Side-chain changes in a minibinder against CsiE

The target was the stationary phase inducible protein CsiE of Enterobacteriaceae, possibly a single domain of it: MAVIFGAWLMQDNDLHEKQIVLLTDKNDALETHIEQQLRELTLLPLNIKRVSTLAFQKEGCPRGVALIVTPYATPLPLFSPPLIHADRALTAHQQQQIRKILES

The starting design was a minibinder of 67 residues: HSKNAPPFFIIARERDENGEPYLDVEMFAKVKGRWPRLEMFMGSSEKGREFLAFQMKSFVEQWRAAQ

Folding the sequences together gives this model.
């Protein structure tokens, strides 16, 4: 009962999750650490999709993405959402910029 | 295509707030009456600068192809 009711309420625009693409390649500890930092960054509901750099190069950015985060280099389409390049843990500055992007 | 197509341009900001440098970049290009903007937030490390160089090249190539 509660599961069905909760899914119905989530169709409300006020409850839509913010979509983040995390570009992955090696499935290593850095990617996991970055994902954890993103989940701890804000109280907003987040949908973090792990997308391989190969799939991203082939298919581009999924629709409705608010932010791309990656430690890797891959070509970005001309109309890409904002991107965070994190060659290690997200810095305090990057976390501030992410909050600004997600809360806009 | 146009011989006098509007240029693309890049704005880079390095801010030393609280003593830490960073690299925030916006790249703009005019494509078919629109101005796509790519906004990137990098660390100020060597890897961050390498990423910027890679993206600048990719951005210019895509802009040329779209003319």
């Amino acid at each position: 009962m509660a599961v069905i009711f909760g899914a119905w309420l989530m169709q409300d625009n006020d409850l839509h999750e913010k979509q983040i693409v995390l570009l992955t390649d090696k499935n290593d500890a850095l990617e996991t650490h970055i994902e954890q930092q993103l989940r701890e960054l804000t109280l907003l509901p987040l949908n973090i999709k792990r997308v391989s750099t190969l799939a991203f190069q082939k298919e581009g950015c999924p629709r409705g993405v608010a932010l791309i985060v990656t430690p890797y280099a891959t070509p970005l389409p001309l109309f890409s959402p904002p991107l965070i390049h994190a060659d290690r843990a997200l810095t305090a500055h990057q976390q501030q910029q992410i909050r600004k992007i997600l809360e806009s | 295509h146009s011989k006098n197509a509007p240029p693309f341009f890049i704005i880079a900001r390095e801010r030393d707030e609280n003593g830490e440098p960073y690299l925030d970049v916006e790249m703009f290009a005019k494509v078919k009456g629109r101005w796509p903007r790519l906004e990137m937030f990098m660390g100020s490390s060597e890897k961050g600068r390498e990423f910027l160089a890679f993206q600048m090249k990719s951005f210019v190539e895509q802009w040329r192809a779209a003319q």

The site centred on a short target strand, L83 to H85, which paired with the binder's third strand. On one side, a largely nonpolar target loop from Y72 to P82 met that binder strand and the binder's helix. On the other lay the target's D87 and a helix bearing H93, Q94, Q97 and I101. Below, residues numbered 72 or higher are the target's, and the rest are the binder's.

All structures were computed, and each effect reflects a prediction model's assessment of the interface, not a measurement. Each mutant was made from, and compared with, the best design up to that point, called the parent sequence.

The first mutant was F41->S/K47->S. F41 had rested against I84, Q97 and I101, and K47 against D87. This mutant was predicted to bind far more weakly. S41 kept the backbone hydrogen bonds to L83 and H85, and S47 hydrogen-bonded to D87, but the ring's packing was gone. Strand pairing probably needed the support of a side chain covering the adjacent nonpolar surface.

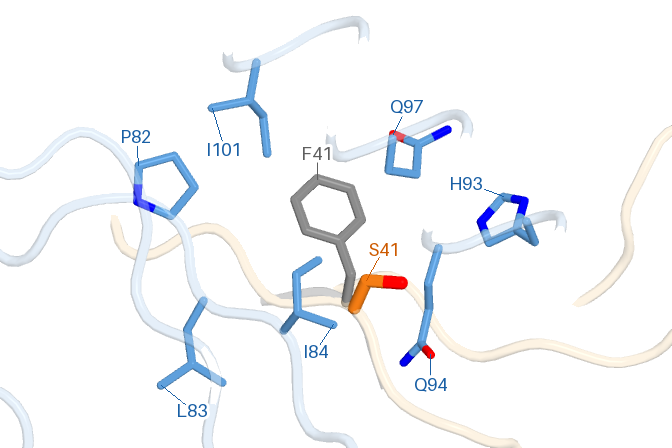
F41->S near target I84, Q97 and I101, with the old side chain gray, the new one orange and target residues blue. Throughout, dashed lines are the polar contacts of just the one model drawn; the discussion ignores those that don't recur across predictions.

In D24->S/K47->Y/Q55->Y/S58->L, the original D24 had hydrogen-bonded to H93 and Q55 to the T74 backbone, while K47 touched D87 and S58 grazed P75 and L76. Predicted binding was much weaker. The binder could not be placed reliably, so no new contacts could explain the loss.

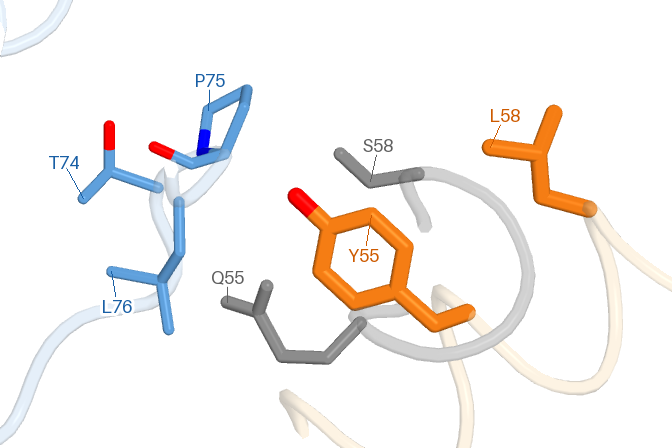
Q55->Y/S58->L laid onto the parent's pose beside target T74, P75 and L76.

P36->Y/L38->Q/S45->D/F54->E altered the contacts of P36 with L78 and F79, L38 with L76, S45 with D87, and F54 with A73 to P75. It too was expected to bind far more weakly. Y36 lost L78, E54 made no lasting contact, and D45 put a negative charge beside D87 in place of a hydrogen bond. Repulsion and lost packing may both have contributed.

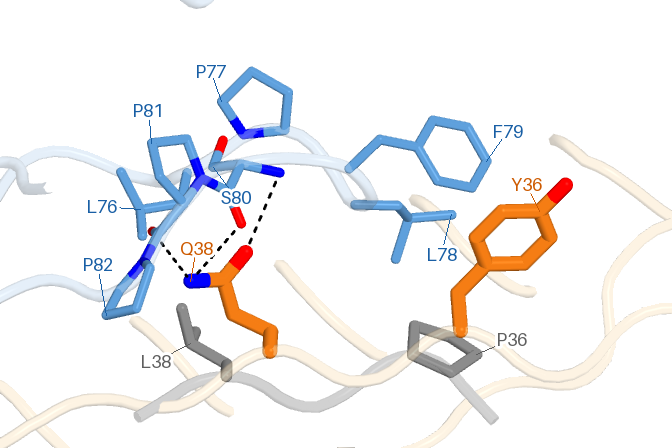
L38->Q/P36->Y along the target loop from L76 to P82.

D24->E/P36->Y/E39->A/F54->E repeated two of those changes, and also replaced D24, the partner of H93, and E39, which lay against P82. The model predicted much weaker binding and gave no dependable arrangement of the chains, leaving the cause unresolved.

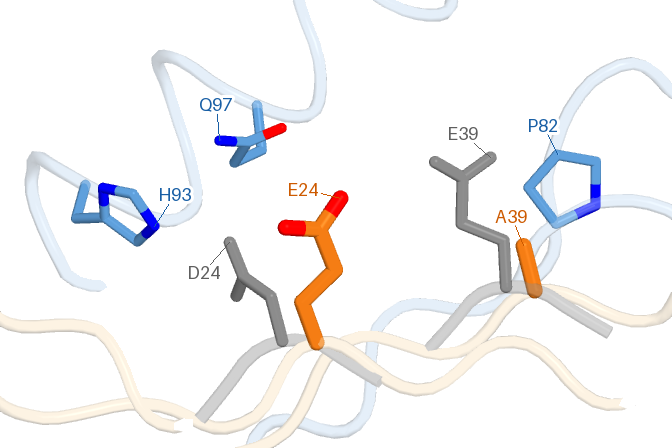
E39->A/D24->E with target P82, H93 and Q97.

Before the changes M42->F/K47->N/F54->E/Q55->M, M42 had touched H85, K47 had touched D87, and F54 and Q55 had lined the stretch from A73 to L76. The mutant was predicted to bind more weakly. F42 and N47 retained their partners, but E54 only brushed A73, and M55 packed against P75 and L76 without bonding to T74. Poorer engagement of the loop was a plausible cause, as was the loss of the S45 hydrogen bond to D87.

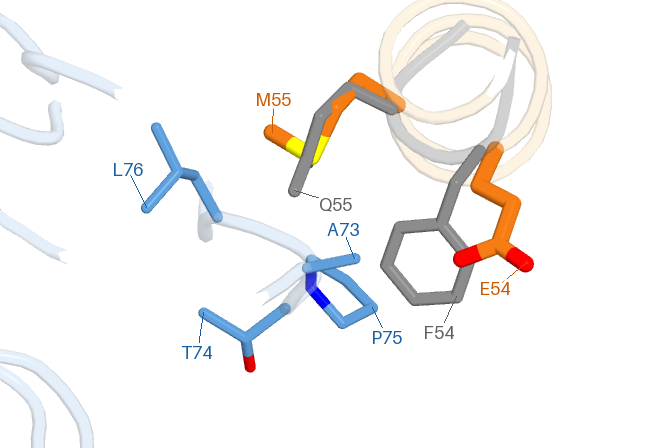
Q55->M/F54->E beside target A73 to L76.

P36->A/F41->Y/G43->S/F51->S involved P36 on L78 and F79, F41 between the target's strand and helix, G43 at the fringe of H85 and Q94, and F51 on Y72, A73, L83 and H85. Predicted to bind more tightly, it became the parent sequence. A36 and Y41 preserved the earlier contacts, while S43 added a backbone hydrogen bond with H85 and a hydrogen bond to D87. These additions may have outweighed the reduced reach of S51, although no change was tested alone.

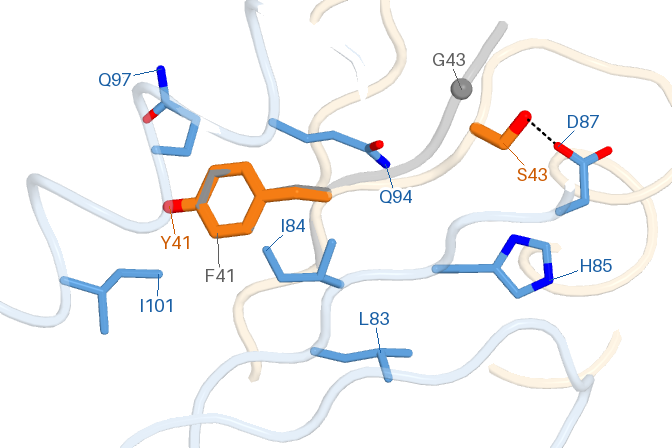
F41->Y/G43->S with target L83 to H85, D87 and Q97.

R13->E/S51->F changed a residue with no stable target contact and reverted S51, which touched only A73 and H85. Computed binding was tighter, and both changes were carried forward. F51 regained Y72 and L83, suggesting that the previous mutant had improved despite losing this ring. S43 gave up its backbone bond with H85, which was apparently dispensable. A contribution from E13 could not be excluded.

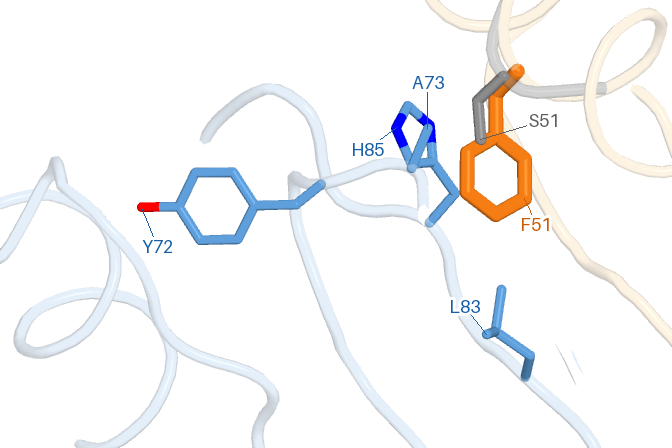
S51->F among target Y72, A73, L83 and H85.

In K3->P/L38->I/E39->P/S44->N, L38 had touched L76 and S80, E39 had touched P82 and paired with L83, and the two loop residues had no persistent contacts. This mutant was predicted to bind more tightly and took over as the parent sequence. I38 additionally reached L78, and P39 kept the pairing, as proline can through its carbonyl oxygen. Elsewhere, E17 met A92. A branched isoleucine and a rigid proline may have steadied the strand in a suitable shape.

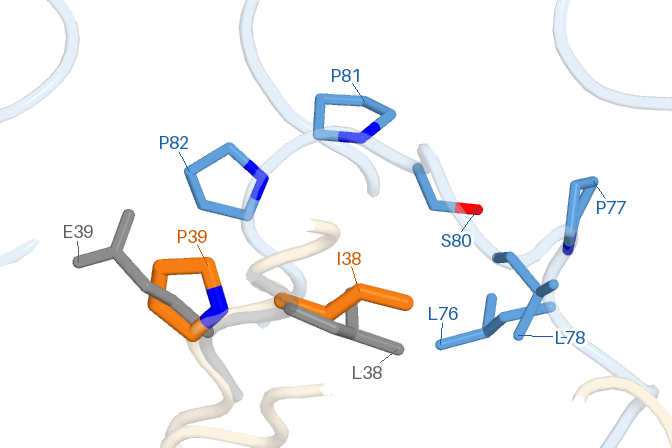
L38->I/E39->P near target L76, L78, S80 and P82.

P39->F/Q55->S replaced the proline against P82 and the glutamine that bonded to T74 and leaned on L76. Much weaker binding was predicted. The binder shifted, with F39 meeting L76 and M40 taking over both P82 and the pairing with L83. S55 kept the T74 bond but not the L76 packing. The strand appeared to have slipped out of register, which would account for A36 leaving L78 and R34 leaving F79.

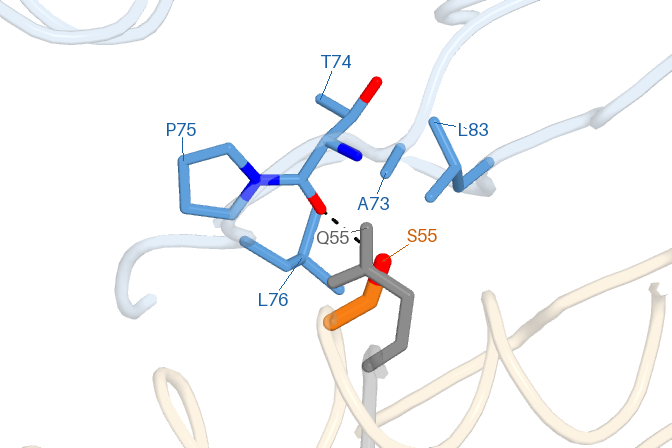
Q55->S with target A73 to L76 and L83.

A36->W/Y41->N/M42->H/K47->Y exchanged A36 on L78 and F79, Y41 on I84 and Q97, M42 at the edge of H85 and Q94, and K47 on D87. The combination was expected to bind far more weakly. No trustworthy complex emerged, so the loss could not be traced to particular contacts.

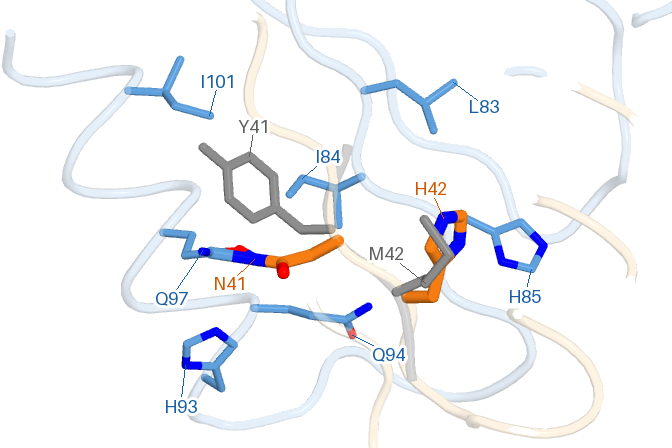
Y41->N/M42->H near target I84, H85, Q94 and Q97.

I38->R/Y41->N removed the same tyrosine together with the isoleucine that contacted L76, L78 and S80. The prediction was for weaker binding. R38 hydrogen-bonded to the backbone of P77 and L78, while N41 bonded to Q94 and kept the strand pairing but lost I84. The new polar bonds, which must compete with water, seemingly did not repay the lost nonpolar packing.

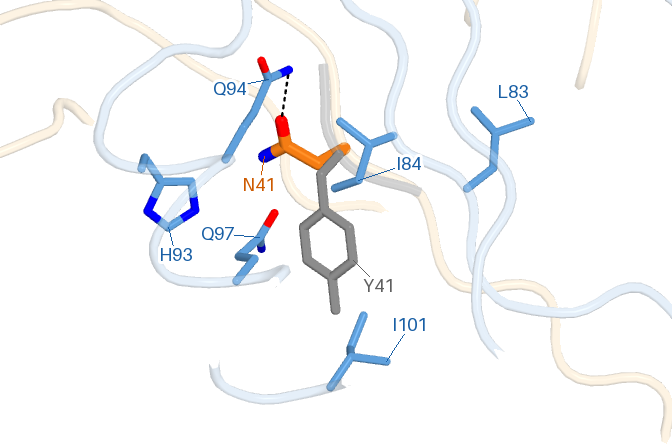
Y41->N with target L83, I84, Q94 and Q97.

M42->L/F51->Q/F54->W/Q55->I changed the peripheral M42 and three helix residues that together covered Y72 to L76, L83 and H85. It was predicted to bind much more weakly. Q51 bonded to the T74 backbone but lost Y72 and L83, and W54 and I55 scarcely reached the target. Because these two were hydrophobic, the helix face probably depended on shape as well as nonpolar character.

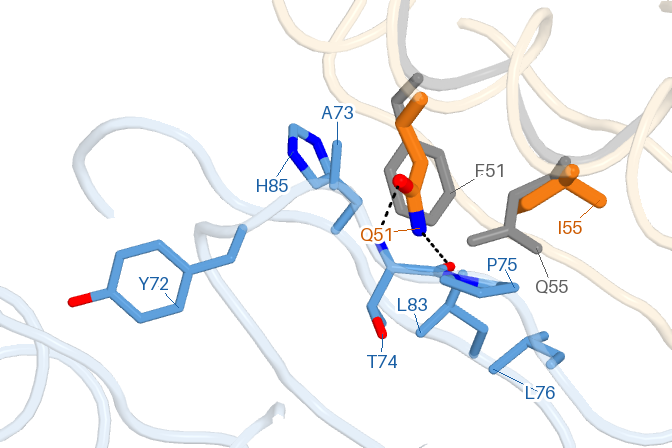
F51->Q/Q55->I against target Y72 to L76, L83 and H85.

In G48->Q/F51->W/F59->K/Q62->M, G48 had skirted H85 and D87, F51 had occupied its patch by Y72, F59 and Q62 had touched L78, and Q62 had bonded to the L76 backbone. Modelled binding was far weaker, and the binder's placement was uncertain. Crowding near H85 or a charge beside L78 might have been responsible, but no contacts could confirm either.

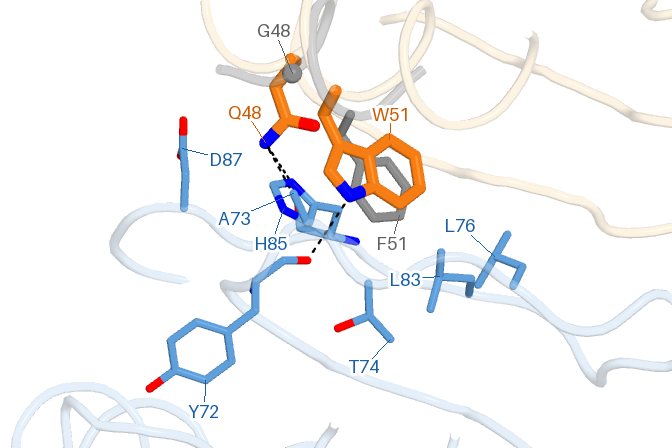
F51->W/G48->Q near target Y72, L83, H85 and D87.

Y22->F/A36->R altered the tyrosine against H93 and the alanine against L78 and F79. The pair was predicted to bind far more weakly. F22 still met H93, whereas R36 kept only F79, R34 lost F79 and I38 lost L76. As with Y36 earlier, a bulky residue at 36 seemed to disturb the fit against the loop, though the missing Y22 hydroxyl may also have mattered.

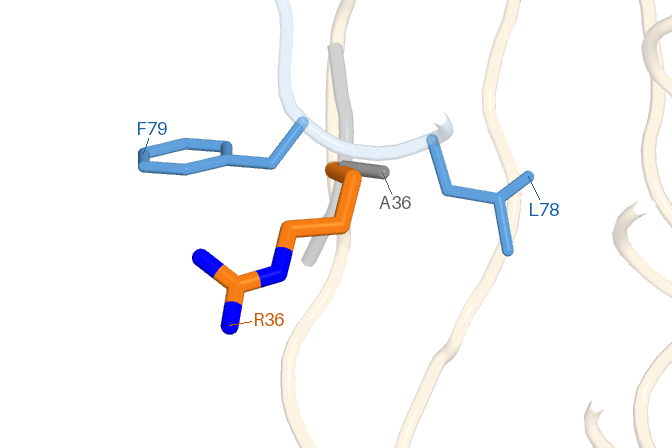
A36->R beside target L78 and F79.

E17->L/R34->M/Y41->W/Q62->V affected the contacts of E17 with A92, R34 with F79, Y41 with I84 and Q97, and Q62 with L76 and L78. Binding was computed to be weaker. W41 additionally reached P82 and I101, and L17 met H93, but D24 lost H93, M34 hardly touched F79, and V62 lacked the bond to L76. The lost hydrogen bonds may have cost more than the larger ring supplied.

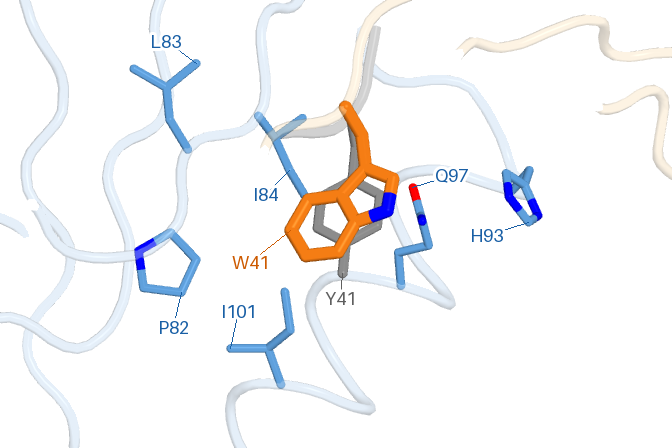
Y41->W among target P82, I84, Q97 and I101.

D16->H/Y41->W again replaced the tyrosine on I84 and Q97, this time with a change to the aspartate lying against H93. This mutant was predicted to bind much more weakly. W41 packed broadly and hydrogen-bonded to Q97, yet H16 made no stable contact and D24 again parted from H93. That shared loss suggested that tryptophan unsettled the arrangement around H93.

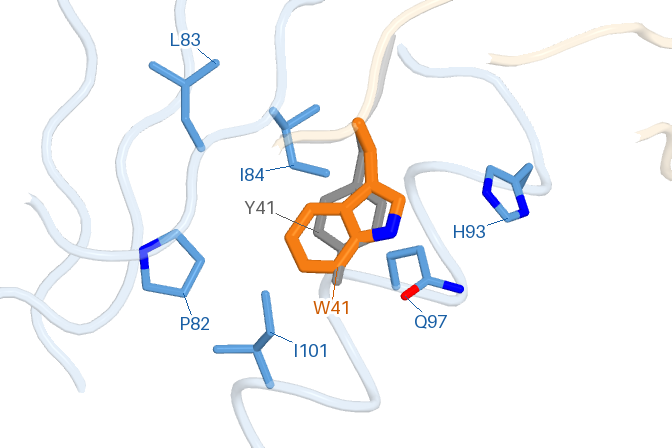
Y41->W with target I84, H93, Q97 and I101.

The best design carried K3->P/R13->E/P36->A/L38->I/E39->P/F41->Y/G43->S/S44->N. It was predicted to bind far more tightly than the starting design, with a confidently modelled interface.

Its sequence was: HSPNAPPFFIIAEERDENGEPYLDVEMFAKVKGRWARIPMYMSNSEKGREFLAFQMKSFVEQWRAAQ

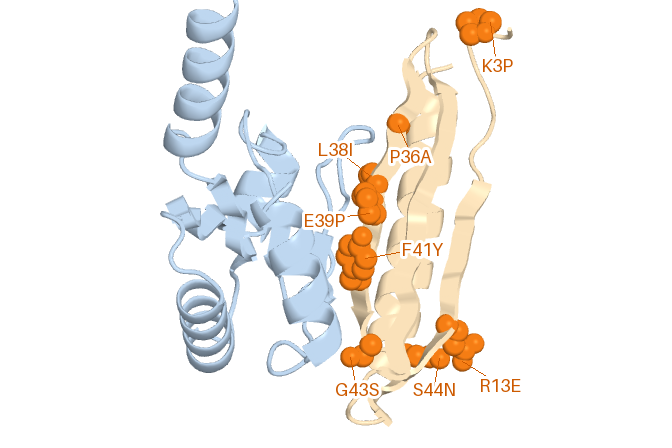
The final complex, with the target pale blue, the binder pale orange and side chains that differ from the start as orange spheres.

Overall, the predictions favored a binder strand paired with target L83 and H85 through positions 39 and 41, with close packing on both sides. They favored tyrosine or phenylalanine at 41 over I84 and Q97, a small residue at 36 against L78 and F79, and isoleucine at 38 together with proline at 39. On the binder helix, the preferred designs had phenylalanines at 51, 54 and 59 against the target loop, and glutamines at 55 and 62 bonding to its backbone. At the margins they kept D16, Y22 and D24 around H93, and S45 and K47 beside D87.

The predictions disfavored bulk at 36, phenylalanine at 39, polar residues at 38, a small polar residue or tryptophan at 41, and acidic residues at 45 or 54. Each of these was tried alongside other changes, so the recurring patterns at 36, 41 and 54 were the best supported.